# Tuning a minibinder against a colicin D immunity domain

The target was a bacterial colicin D immunity protein domain-containing protein.

Target sequence: MKARVGDLERVVDEYLAGGQGFWDFHNAFVDLWVDAELTDDEVDRWEKAYEVVYMAAPDPVLPEDRSVGIVGEAELKSRLSECRGRTA

Starting minibinder: MYERVRRKLQNPEVSSNAEILQELFRDLAKELAKEFGLTEDEADFVQDFFAINAAPIKIQFMSHLDDLPKAAERAMRIALKSYRRAKRREKKSQ

Folding the sequences together gives this model.
Amino acid sequence: MKARVGDLERVVDEYLAGGQGFWDFHNAFVDLWVDAELTDDEVDRWEKAYEVVYMAAPDPVLPEDRSVGIVGEAELKSRLSECRGRTA
Amino acid sequence: MYERVRRKLQNPEVSSNAEILQELFRDLAKELAKEFGLTEDEADFVQDFFAINAAPIKIQFMSHLDDLPKAAERAMRIALKSYRRAKRREKKSQ
């Protein structure tokens, strides 16, 4: 067993609290997602958050990237906060 | 091939053009599918995955230009996880 849902929660909470930078968070979250052993229910709850993280970039986001769905850090943090509220 | 990929990504005409990026990443995924020994179905999926997700893959590659082989391996692992999830969903809908 490598990564669990609690590891995803911890990394998100550290990022929202300002404890790490964008790329450190992005790398840690995505690596955990790839290695995680999640139940189907955990996947259903976290998949939308993962999609936002995967499509996120640090500011400034280039116009051509925005046109294909790339989002900035403000949207990322808003969506992560929403996800954490749903699991509470 | 990674030296060529790096030079292309640093060229604004490439990095700002969706069609060129899609073709670049589809070709890269084809090479990686050989290295990973993927089945034909897996290889087709990851090529499409890289093309569809060319923008986030470009951004991730450009923040890791010092180790593109590692970035590419990571992108392939992500694509394969997506493949397995898609296959699981097909079974549930049958």

All structures and binding outcomes here were computed as predictions, and none was measured in the lab.

## 1. S63L

S63L, in the binder's fourth helix, gave a poorer predicted binder than the starting design. Leucine rested against target W23, as serine had, and binder A55 picked up a contact with target V68. However, binder Q60 came away from target H26, and binder H64 lost its hydrogen bond to target N27. Accommodating leucine may have displaced these neighbors.

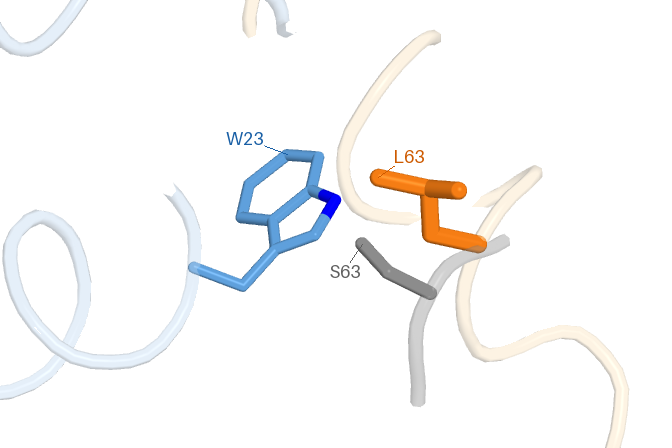
S63L beside target W23, with the old side chain in gray, the new one in orange and the target residue in blue. In every panel, a dashed line is a polar contact in that particular model; a bond that most other predictions lack is treated as absent in the text.

## 2. S63A/A71E

The pair S63A/A71E brought a predicted gain over the start and became the current lead. Alanine kept the contact with target W23, while binder position 71, in the fifth helix, had no lasting contact before or after. A methyl group may suit the tryptophan ring better than a polar hydroxyl, but neither mutation was tested alone.

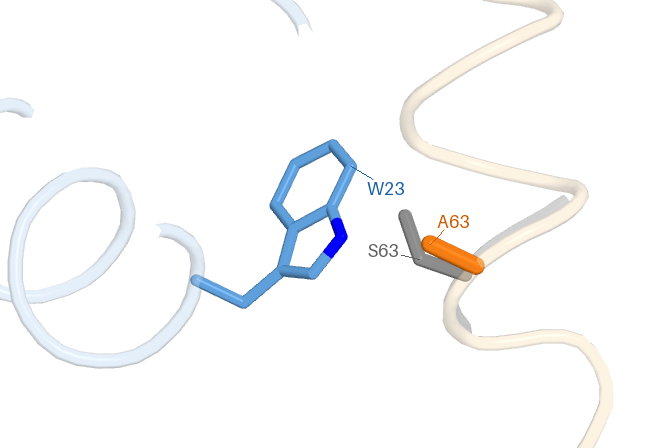
S63A next to target W23.

## 3. I59W/Q60V

Changing two neighbors in the fourth helix, I59W/Q60V, caused a large predicted loss. In the current lead, I59 nestled among target W23, A57, D65 and I70, while Q60 lay against target W23 and H26 and hydrogen-bonded to the backbone of Y54.

The variant could not be placed reliably on the target, so its contacts are unknown. Tryptophan may have been too bulky, and valine's side chain cannot form glutamine's hydrogen bond. Either could have been responsible.

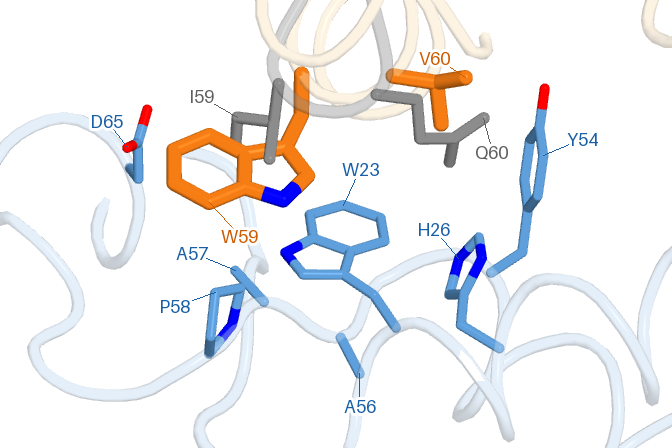
I59W/Q60V among target W23, H26, Y54, A57 and D65.

## 4. K92Y

K92Y, near the end of the fifth helix, left predicted binding about the same and was not kept. Lysine's salt bridge with target D40 gave way to a glancing contact from tyrosine, which suggests that this charge pair contributed little.

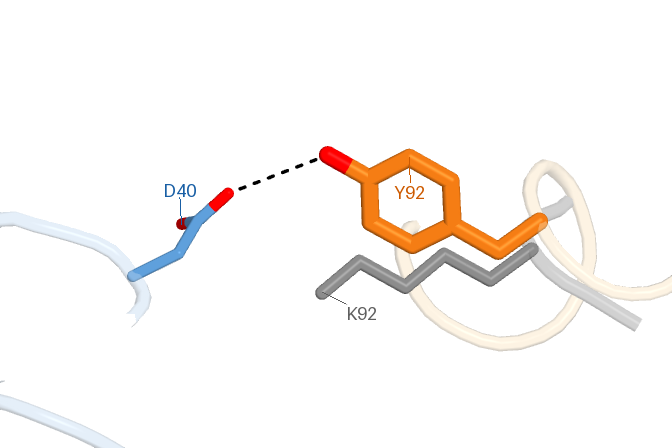
K92Y near target D40.

## 5. R74I/K92R

With R74I/K92R, both in the fifth helix, the variant was a poorer predicted binder than the current lead. Binder R74 had leaned on target N27 and formed a salt bridge with D31, whereas isoleucine only grazed target V30, D31 and V34. Arginine at binder position 92 preserved the bridge to target D40. That makes R74I the likelier cause, though it was not isolated.

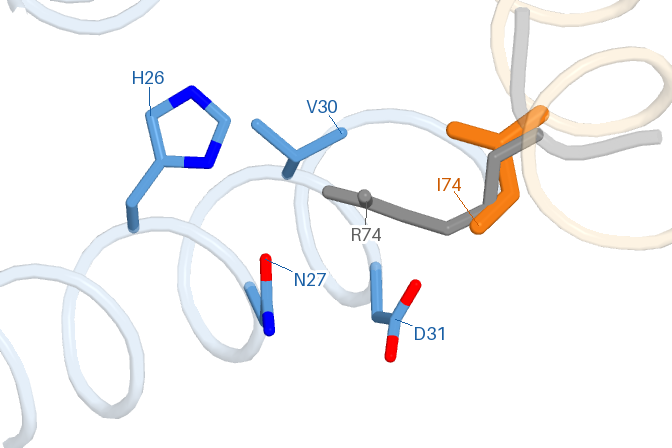
R74I with target H26, N27, V30 and D31.

## 6. F49R/R74N

F49R/R74N produced a predicted loss. F49, in the binder's fourth helix, had only brushed target Y54, and arginine there found no stable partner. At binder position 74, the short, neutral asparagine scarcely reached target D31. The missing salt bridge is again a plausible cause, although replacing phenylalanine with a charged residue may also have mattered.

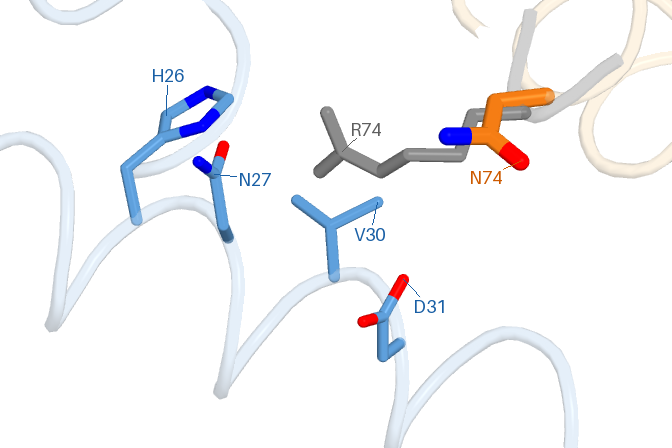
R74N alongside target H26, N27, V30 and D31.

## 7. A63M

A63M made the design a poorer predicted binder. Methionine still met target W23, but H64, in the adjoining binder loop, lost its own contact with that ring. The long side chain may have got in its neighbor's way.

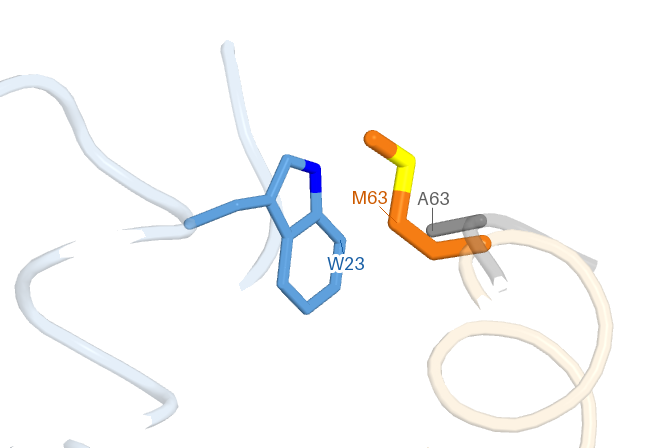
A63M beside target W23.

## 8. A63V

At the same position, A63V led to a predicted loss. Valine stayed against target W23, while binder H64 lost both its contact with that residue and its hydrogen bond to target N27. Valine branches close to the backbone and suits helices less well than alanine, which may have unsettled the adjoining loop.

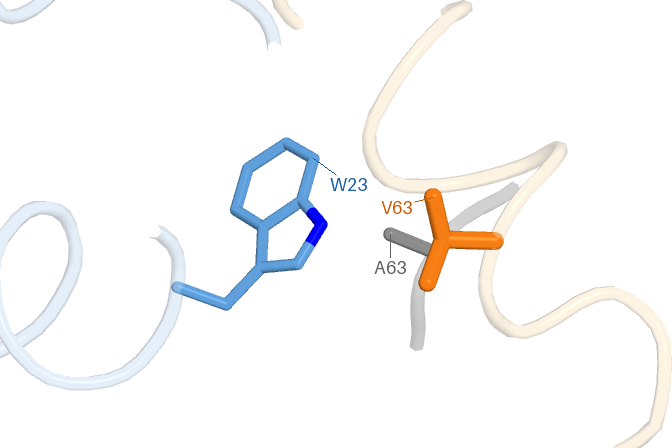
A63V and target W23.

## 9. F49I

F49I made little difference to predicted binding, and the current lead stayed in place. The light touch on target Y54 disappeared. Elsewhere, binder R85 gained a salt bridge with target D44, and binder K81 stopped resting on target V34. These shifts may have offset each other or simply been minor.

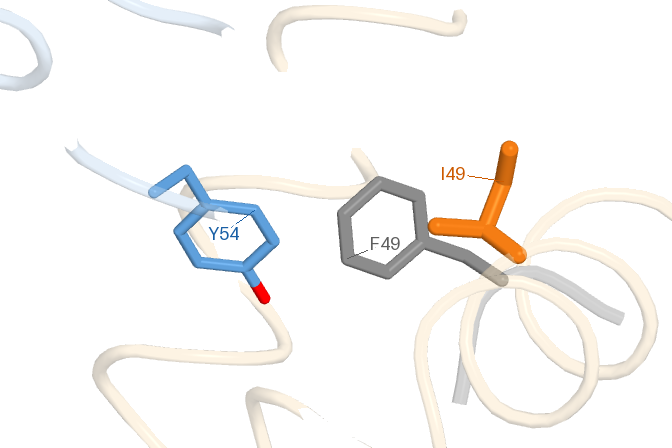
F49I near target Y54.

## 10. I78A

I78A, in the fifth helix, delivered a large predicted gain and joined S63A/A71E in the current lead. Isoleucine had pressed against target V30 and Y54, whereas alanine only skimmed V30, V34, Y50 and Y54. Meanwhile, binder I57 came into contact with target Y54, and binder K58 lost its salt bridge with target D65.

A hydrophobic patch often rewards a large nonpolar side chain, but only when there is room. Here isoleucine may have acted as a wedge, and trimming it may have let the fourth helix settle around target Y54.

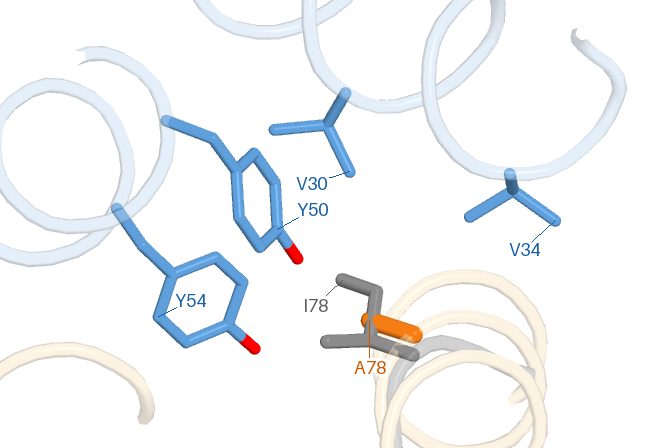
I78A facing target V30, V34, Y50 and Y54.

## 11. P56V/R89H

P56V/R89H was about level with the current lead in predicted binding and was not carried forward. In the fourth helix, valine covered the same target residues as proline: Y54, M55 and I70. In the fifth, histidine gave up arginine's salt bridge with target E47. Binder N53, I57 and Q60 also lost their packing against target Y54. The contacts do not explain why this cost so little.

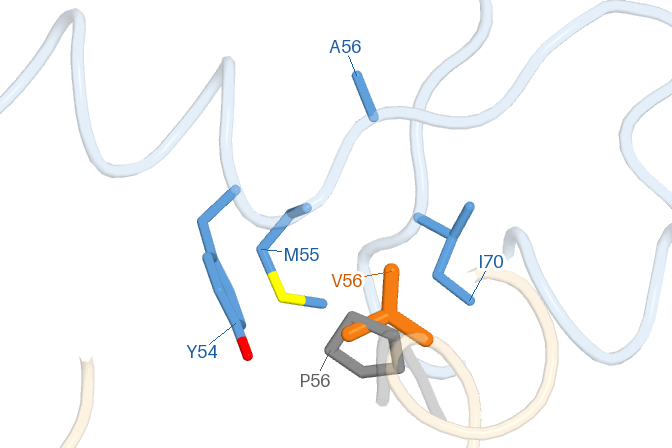
P56V with target Y54, M55, A56 and I70.

## 12. R85I

The fifth-helix mutation R85I yielded a better predicted binder, which became the current lead. Arginine had been lying against target V43, and isoleucine reached both V43 and W33. Farther along the helix, binder R89 gained a salt bridge with target D44, and binder K92 settled against target D40. A compact hydrophobic side chain probably matched the valine and tryptophan surface better than a long, charged one.

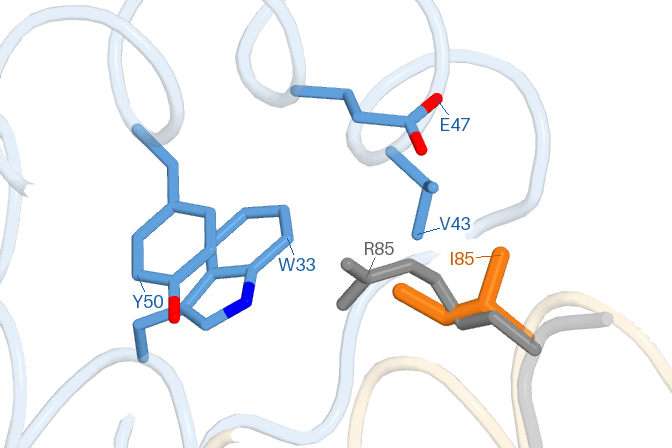
R85I among target W33, V43, E47 and Y50.

## 13. R74K/A78L

Combining R74K/A78L resulted in a predicted loss. Lysine kept the salt bridge with target D31 and the contact with V30, and it hydrogen-bonded to N27. Leucine spread across target V34, Y50 and Y54, where alanine had rested on Y54.

However, binder I57 parted from target Y54, and binder Q60 lost its hydrogen bonds to target H26 and the Y54 backbone. This fits the idea that bulk at position 78 holds the fourth helix away, though R74K may have contributed.

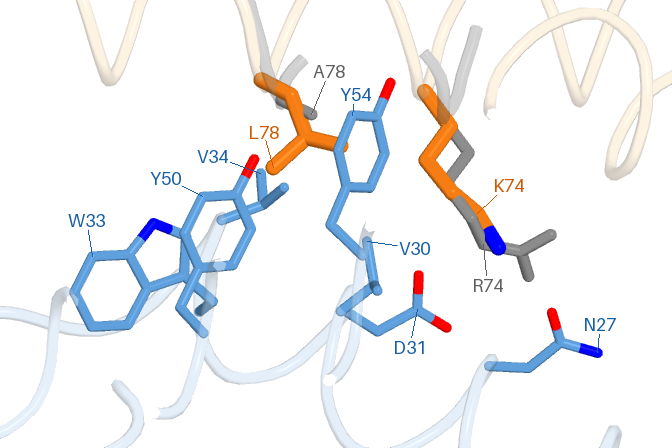
R74K/A78L with target N27, V30, D31, V34, Y50 and Y54.

## 14. N53I

N53I, in the fourth helix, was a far poorer predicted binder than the current lead. Isoleucine touched target Y54 just as asparagine had, but binder I57 lost that tyrosine, and binder Q60 lost both its packing and its hydrogen bond with target H26. The branched, nonpolar side chain may have shifted how the helix sat on the target.

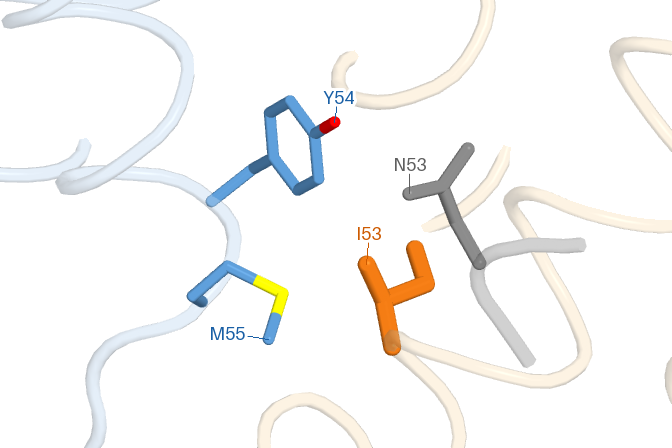
N53I beside target Y54 and M55.

## 15. P56A

P56A left predicted binding essentially unchanged and was not adopted. Alanine retained proline's contacts with target Y54 and M55 but fell short of I70, and binder K92 no longer rested against target D40. Proline's ring therefore seemed dispensable.

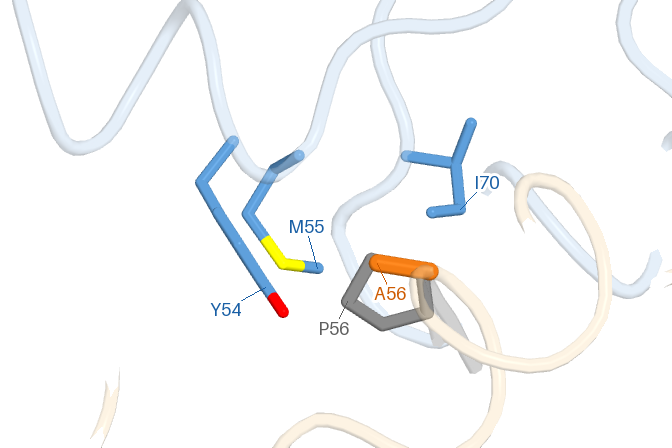
P56A with target Y54, M55 and I70.

## 16. A63Y

A63Y brought neither a clear predicted gain nor a loss, so alanine stayed. Tyrosine maintained the contact with target W23 and also reached target P58. Size alone thus cannot explain the losses with leucine, methionine and valine. A flat aromatic ring may have fitted here without disturbing binder H64.

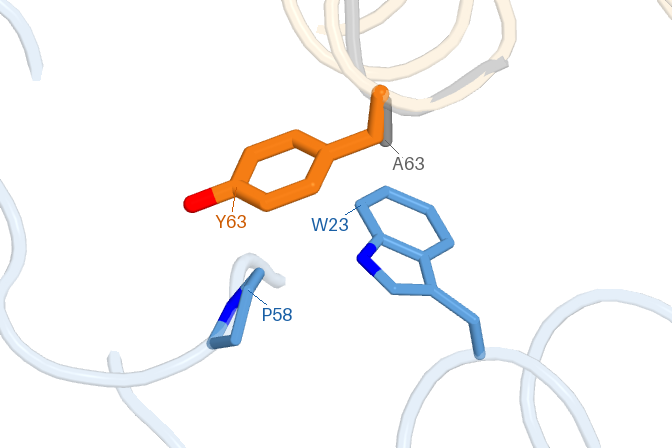
A63Y next to target W23 and P58.

## What this target wants from a binder

The best design overall was variant 12, carrying S63A/A71E/I78A/R85I. It was a far better predicted binder than the start, with a confidently modelled interface.

Final sequence: MYERVRRKLQNPEVSSNAEILQELFRDLAKELAKEFGLTEDEADFVQDFFAINAAPIKIQFMAHLDDLPKEAERAMRAALKSYRIAKRREKKSQ

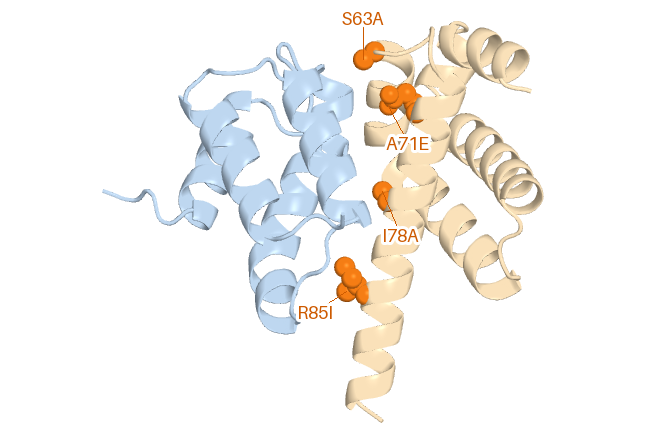
The whole final complex, with the target in pale blue, the binder in pale orange and the side chains that differ from the start as orange spheres.

The predictions favor two binder helices seated closely around target Y54. On the fourth helix, they favor asparagine at 53, with I57 also reaching that tyrosine. They also support keeping hydrophobic I59 and hydrogen-bonding Q60 beside target W23, although those two were only changed together. Alanine or tyrosine suited binder position 63, probably by leaving H64 free to engage target W23 and N27.

On the fifth helix, the clearest preference was for a small side chain, alanine, at 78, followed by hydrophobic isoleucine at 85 against target W33 and V43. A positive charge at binder position 74, opposite target D31, looks worth keeping, though that evidence came from paired mutations. Binder positions 49, 56, 89 and 92 each tolerated some substitution.

The predictions argue against bulky aliphatic residues at binder position 78, isoleucine at 53, the I59W/Q60V pair, and leucine, methionine or valine at 63. Several of these side chains touched the target while their neighbors lost contacts, so a mutation is best judged by its modelled effect on the whole interface.